# Antibody variants against a YtkA-like domain

The target was a YtkA-like domain-containing protein from Bradyrhizobium. Its site consisted of several strands and their neighbouring loops.

Target sequence: MRSAGYAWYLVTIAALAASPVTAQQPPLALHIHTEHAMFQVLISPGHVGTDSFVLQLMSGDGSLLPVKEATLTLSLPGRGIAPLARKATLGGDGYWHVADVPIPQPGRWHLRIDARTASQNITLEDDVEVPAR

Starting antibody Fv: VH: EVQLVQSGAEVKKPGSSVKVSCKASGGSFRMDIFSWVRQAPGQGLEWMGAIFIIFGSTNYAQKFQGRVTITADESTSTAYMELSSLRSEDTAVYYCARSTAAVFYFQYWGQGTLVTVSS VL: NFMLTQPHSVSESPGKTVTISCTRSSGSIPKNAVQWYQQRPGSAPTTVIYENNKRPSGVPDRFSGSIDSSSNSASLTISGLKTEDEADYYCQSMQPAPYNRIFGGGTKLTVL

All structures and outcomes here were computed, not measured. Numbering is sequential along each chain. Binder residues are marked HC (heavy chain) or LC (light chain), and unmarked residues belong to the target.

## Trial 1

HC p.Phe104Ser removed a ring lying against Gly91 and His97, and LC p.Ala97Gly removed a methyl touching Pro66. The takeaway was a large improvement in predicted binding.

The pose shifted, and HC Ser104 kept the His97 contact while forming a backbone-to-backbone hydrogen bond with Gly92. HC Ser99 gained a bond to Asp93, and LC Gly97 only grazed the target. Smaller side chains may have let the loops settle closer. Both changes were kept.

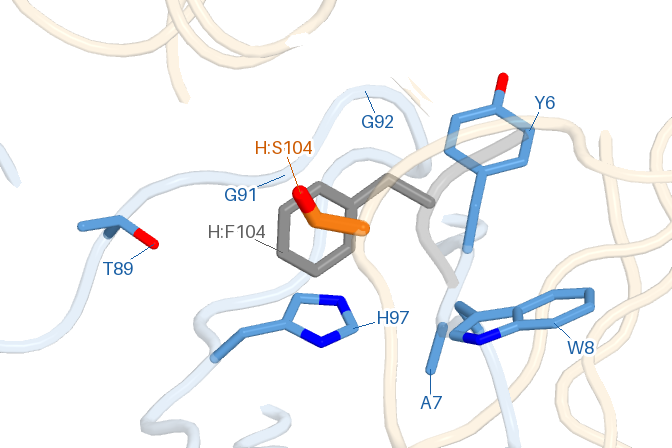
HC p.Phe104Ser near Gly91, Gly92 and His97, with the old side chain gray, the new orange and target residues blue. In every panel, a dashed line is a polar contact in that particular model; the description keeps to bonds found in a majority of the models.

## Trial 2

HC p.Met31Thr altered a contact with Pro27, HC p.Phe52Pro a ring against Leu42, Val54 and Tyr95, and LC p.Gln92Tyr a residue grazing Gly92. Predicted affinity turned out higher.

In a shifted pose, HC Thr31 added Leu42 and Ser44, HC Pro52 retained only Tyr95, and HC Ile33 took over Val54. LC Tyr92 lay against Gly92 and hydrogen-bonded to its backbone. The redistributed packing probably helped, and all three changes were carried forward.

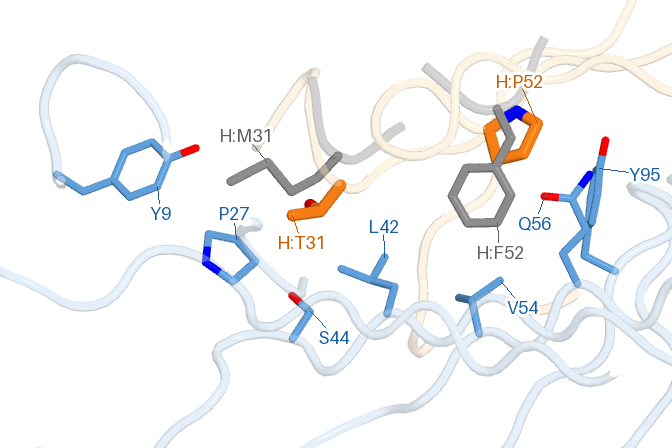
HC p.Met31Thr and HC p.Phe52Pro with Pro27, Leu42, Ser44, Val54 and Tyr95.

## Trial 3

HC p.Ala101Ser changed a residue touching Ser52 and backbone-bonded to His97, and HC p.Ala102Ser one grazing Ser52 and Ala99. LC p.Pro96Lys replaced a contact with Pro66, Val67 and Lys68. With these, the modelled association seemed to deteriorate sharply.

No reliable pose emerged, so contacts could not explain the result. The changes were dropped.

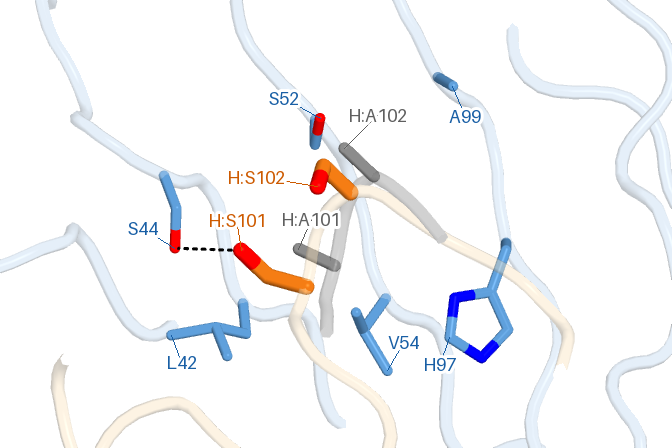
HC p.Ala101Ser and HC p.Ala102Ser near Ser52, His97 and Ala99.

## Trial 4

LC p.Pro96Lys again replaced the proline against Pro66 through Lys68. Alongside came LC p.Gln95Glu, at the edge of Leu90, and LC p.Arg101Gln, replacing an arginine bonded to the Gly94 backbone. This variant outperformed the best design so far in predicted binding.

LC Glu95 and LC Gln101 made only glancing contacts, and LC Lys96 sat near the similarly charged Lys68. Although LC Tyr99 gained packing against Leu64, the contacts did not readily explain the improvement. All three changes stayed.

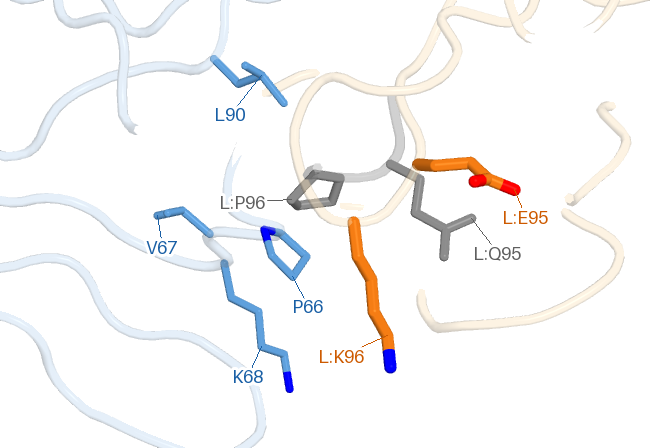
LC p.Pro96Lys and LC p.Gln95Glu with Pro66, Val67, Lys68 and Leu90.

## Trial 5

HC p.Thr31Leu changed a contact with Pro27 and Leu42, while HC p.Phe55Thr removed a ring spanning Gln40, Val41, Leu42, Val54 and Gln56. Adding these was expected to make binding much weaker.

HC Leu31 touched only Pro27, and HC Thr55 only the two glutamines, hydrogen-bonding to Gln56. New polar contacts probably could not repay the lost hydrophobic burial. Neither change was kept.

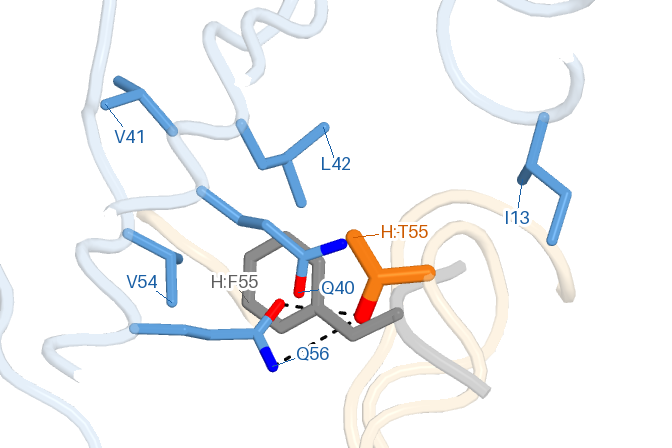
HC p.Phe55Thr with Gln40, Val41, Leu42, Val54 and Gln56.

## Trial 6

HC p.Ala102Ser altered a residue skimming Ser52, Ala99 and Asp100, LC p.Tyr92Gln a partner of Gly92, and LC p.Met94Ser a contact with Leu90. The upshot was that predicted binding held about steady.

Each replacement kept its predecessor's contacts, with LC Gln92 supplying the hydrogen bond to Gly92, which may explain the tolerance. The best design so far stood.

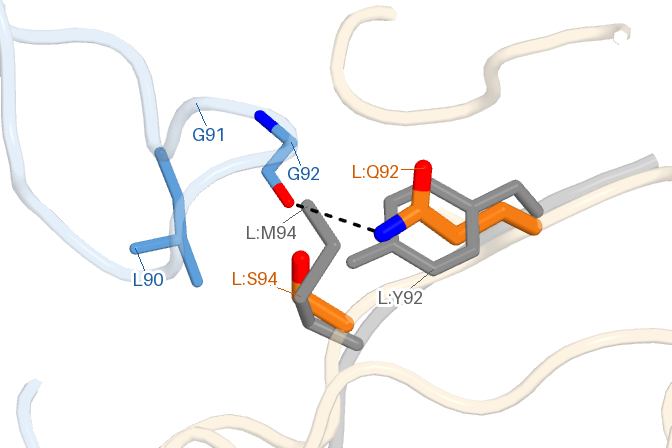
LC p.Met94Ser and LC p.Tyr92Gln beside Leu90, Gly91 and Gly92.

## Trial 7

HC p.Ala101Ser, at Ser52 and His97, was combined with LC p.Tyr92Gln, at Gly92, and LC p.Pro98Lys, where proline had no consistent contact. The computed association appeared to weaken greatly.

HC Ser101 bonded to Ser44 instead, and both it and HC Thr100 lost their backbone bonds to His97. LC Gln92 merely brushed Gly92, and LC Lys98 brushed Leu90. The new hydroxyl may have drawn its loop out of register. The set was discarded.

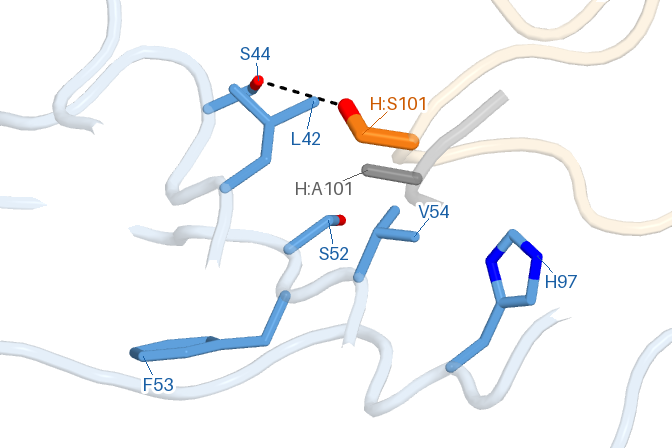
HC p.Ala101Ser among Ser44, Ser52 and His97.

## Trial 8

HC p.Ala50Gly trimmed a residue grazing Asp93 and Tyr95, HC p.Ile54Met changed a Leu42 contact, and HC p.Ser99Thr enlarged a hydrogen-bond partner of Asp93. This variant fell far short of the best design so far in predicted binding.

HC Gly50 lost contact, HC Met54 added Pro27, and HC Thr99 kept its bond while pressing against Asp93. Crowding there, or added flexibility from glycine, may have hurt. None was retained.

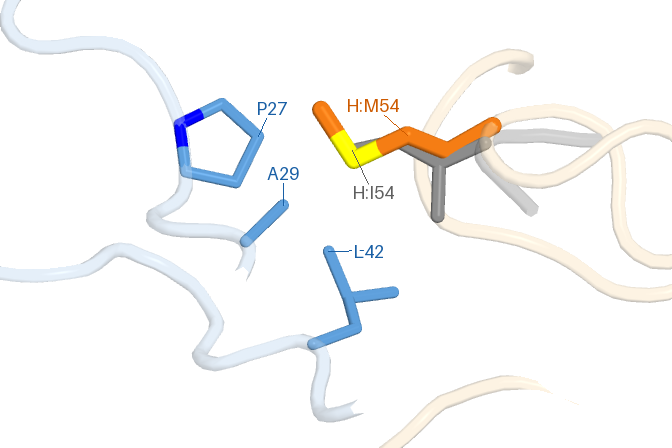
HC p.Ile54Met with Pro27, Ala29 and Leu42.

## Trial 9

HC p.Ser35Leu enlarged a residue just reaching Asp93, and LC p.Lys96Arg exchanged the positive side chain near Lys68. Together they were predicted to make binding much weaker.

LC Arg96 packed along Pro66 through Lys68, still near a like charge. HC Leu35 met Asp93, which lost its contact with HC Phe106. Extra nonpolar bulk beside the carboxylate was plausibly costly. Both changes were dropped.

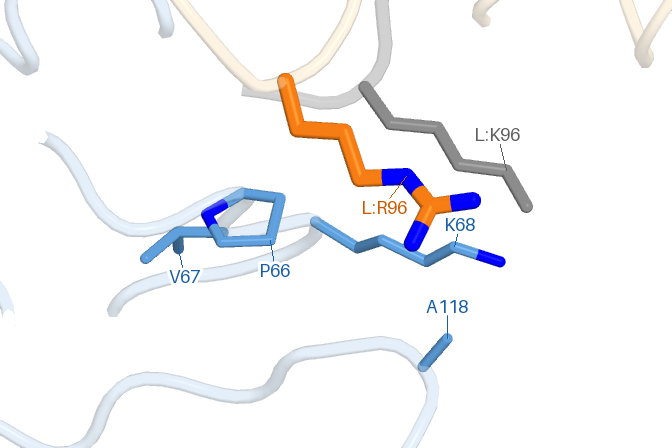
LC p.Lys96Arg beside Pro66, Val67 and Lys68.

## Trial 10

HC p.Ile54Leu changed a Leu42 contact, HC p.Ser99Thr the Asp93 partner, and HC p.Ser104Ala the residue at Gly92 and His97. Computed affinity came out lower.

HC Ala104 preserved both contacts, but HC Leu54 scarcely reached Leu42. HC Thr99 again pressed on Asp93, which HC Phe106 no longer touched. Looser packing or crowding could account for the loss, and nothing was carried forward.

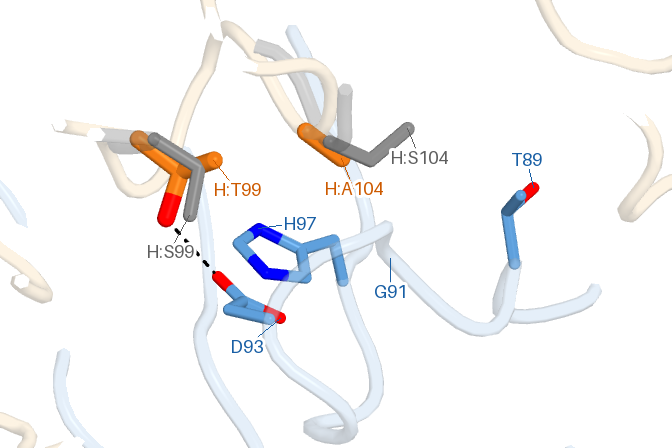
HC p.Ser104Ala and HC p.Ser99Thr with Gly91, Asp93 and His97.

## Trial 11

HC p.Pro52Phe restored the starting ring where proline touched Tyr95, and HC p.Ile54Leu reshaped a Leu42 contact. With this pair, the modelled association seemed to deteriorate.

HC Phe52 regained Leu42 and Val54, and HC Leu54 held Leu42. However, HC Ile33 lost Val54, HC Phe55 lost Gln56, and a bond to His97 passed from HC Thr100 to HC Val103. The ring perhaps displaced its neighbours. Neither change stayed.

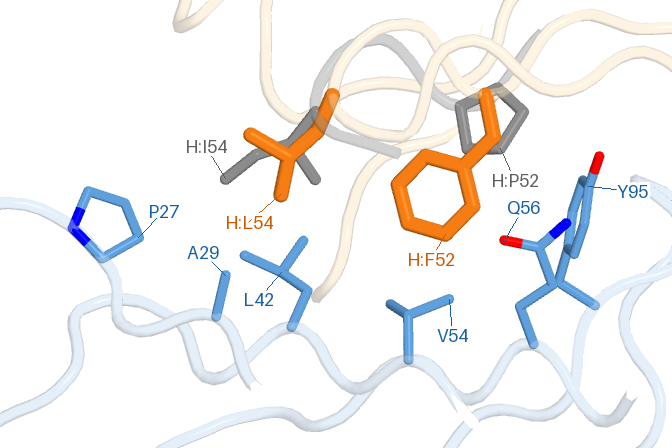
HC p.Pro52Phe and HC p.Ile54Leu near Leu42, Val54, Gln56 and Tyr95.

## Trial 12

HC p.Thr31Gly removed a side chain against Pro27 and Leu42, HC p.Phe106Met replaced a ring against Gly92 and Asp93, and LC p.Glu51Asp shortened a hydrogen-bond partner of Thr89. On balance, predicted binding stayed about level.

All three positions lost most or all of their contact, but the pose shifted. HC Arg30 and HC Ile54 reached Pro27, and HC Asn59 bonded to Tyr95, possibly compensating. The best design so far was unchanged.

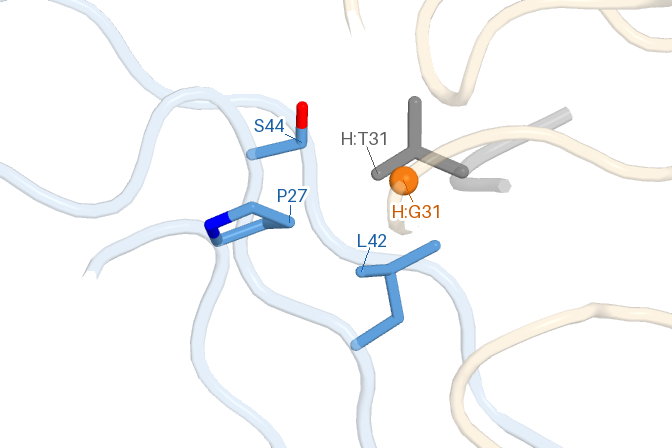
HC p.Thr31Gly with Pro27, Leu42 and Ser44.

## Trial 13

HC p.Phe55Ser removed the ring covering the patch around Leu42, and LC p.Glu51Tyr replaced the glutamate bonded to Thr89. This variant greatly underperformed the best design so far in predicted binding.

The binder could not be placed with confidence. Losing the ring was a plausible cause, as in trial 5, though the bulky tyrosine may have contributed. Both were discarded.

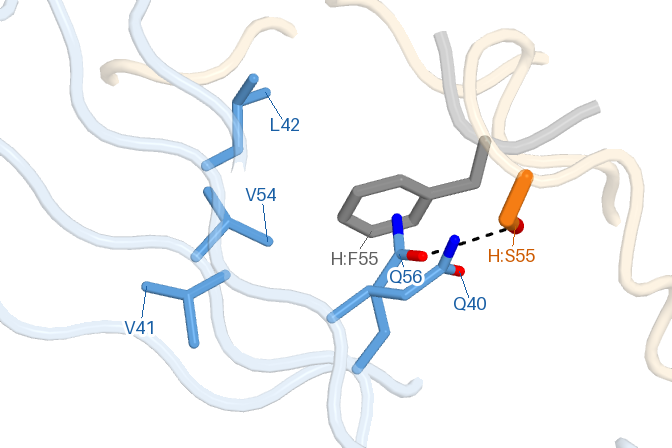
HC p.Phe55Ser with Gln40, Val41, Leu42, Val54 and Gln56.

## Trial 14

HC p.Phe55Trp enlarged that same ring, HC p.Asn59Glu changed a Leu64 contact, and LC p.Glu51Asp shortened the Thr89 partner. Adding these was expected to weaken binding substantially.

HC Trp55 added Leu55 and Tyr95, and HC Glu59 also reached Tyr95, but LC Asp51 lost contact and HC Ile33 left Val54. Those losses, or a charge beside hydrophobic residues, may have outweighed the extra packing. None was kept.

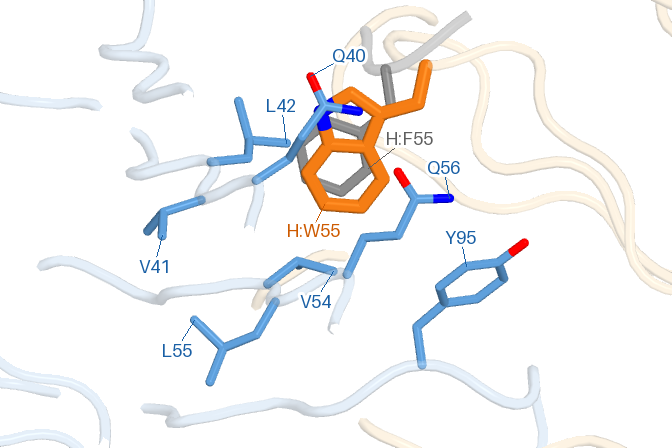
HC p.Phe55Trp with Gln40, Leu42, Val54, Leu55, Gln56 and Tyr95.

## Trial 15

LC p.Tyr92Gln replaced the tyrosine bonded to Gly92, and LC p.Gln101Arg a glutamine skimming Gly92 through Gly94. The takeaway was poorer predicted binding.

The binder adopted a different pose, in which neither new residue made consistent contact. Since LC Gln92 was tolerated in trial 6, the arginine or the pairing was the likelier cause. Both were dropped.

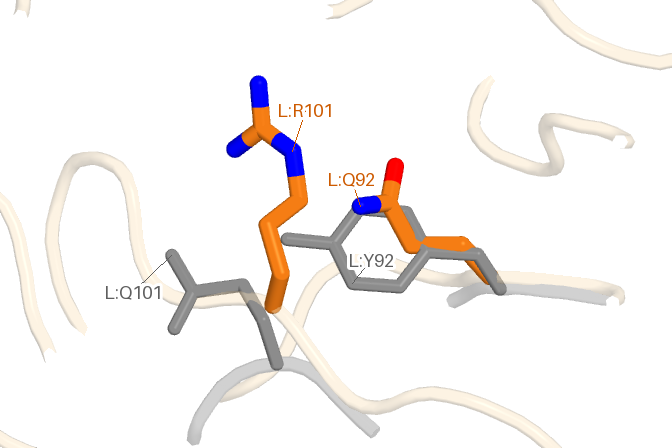
LC p.Gln101Arg and LC p.Tyr92Gln, with the old binder laid onto the new pose and no target residue near enough to draw.

## The overall best and what the target favors

The trial 4 design ranked highest, combining the changes from trials 1, 2 and 4, with predicted binding far better than the start.

Final sequence: VH: EVQLVQSGAEVKKPGSSVKVSCKASGGSFRTDIFSWVRQAPGQGLEWMGAIPIIFGSTNYAQKFQGRVTITADESTSTAYMELSSLRSEDTAVYYCARSTAAVSYFQYWGQGTLVTVSS VL: NFMLTQPHSVSESPGKTVTISCTRSSGSIPKNAVQWYQQRPGSAPTTVIYENNKRPSGVPDRFSGSIDSSSNSASLTISGLKTEDEADYYCYSMEKGPYNQIFGGGTKLTVL

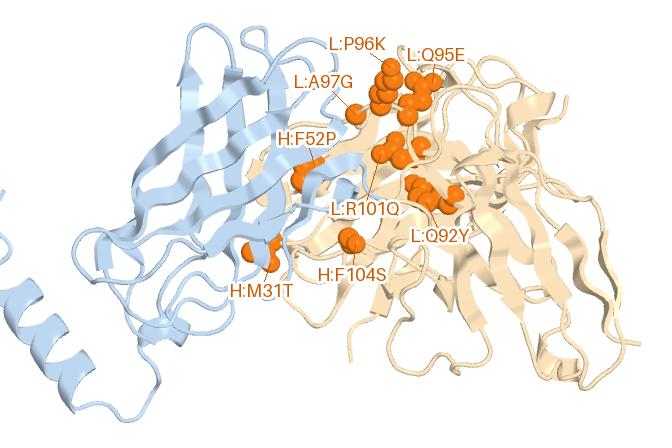
The final complex, with the target pale blue, the binder pale orange and side chains differing from the start as orange spheres.

Because changes always came in groups, preferences at single positions remain inferences. On the hydrophobic surface around Leu42, Val54 and Tyr95, the predictions favored an aromatic HC Phe55 supported by branched HC Ile33 and HC Ile54 and a compact HC Pro52.

Around Gly92, Asp93 and His97, they favored small residues: HC Ser99 for a side-chain hydrogen bond, and HC Thr100, HC Ala101 and HC Ser104 for backbone bonds. LC Tyr92 and LC Glu51 added polar contacts, though each was replaceable in one combination.

The predictions disfavored variants that replaced HC Phe55, put a hydroxyl at HC position 101, or added bulk beside Asp93 at HC positions 35 or 99.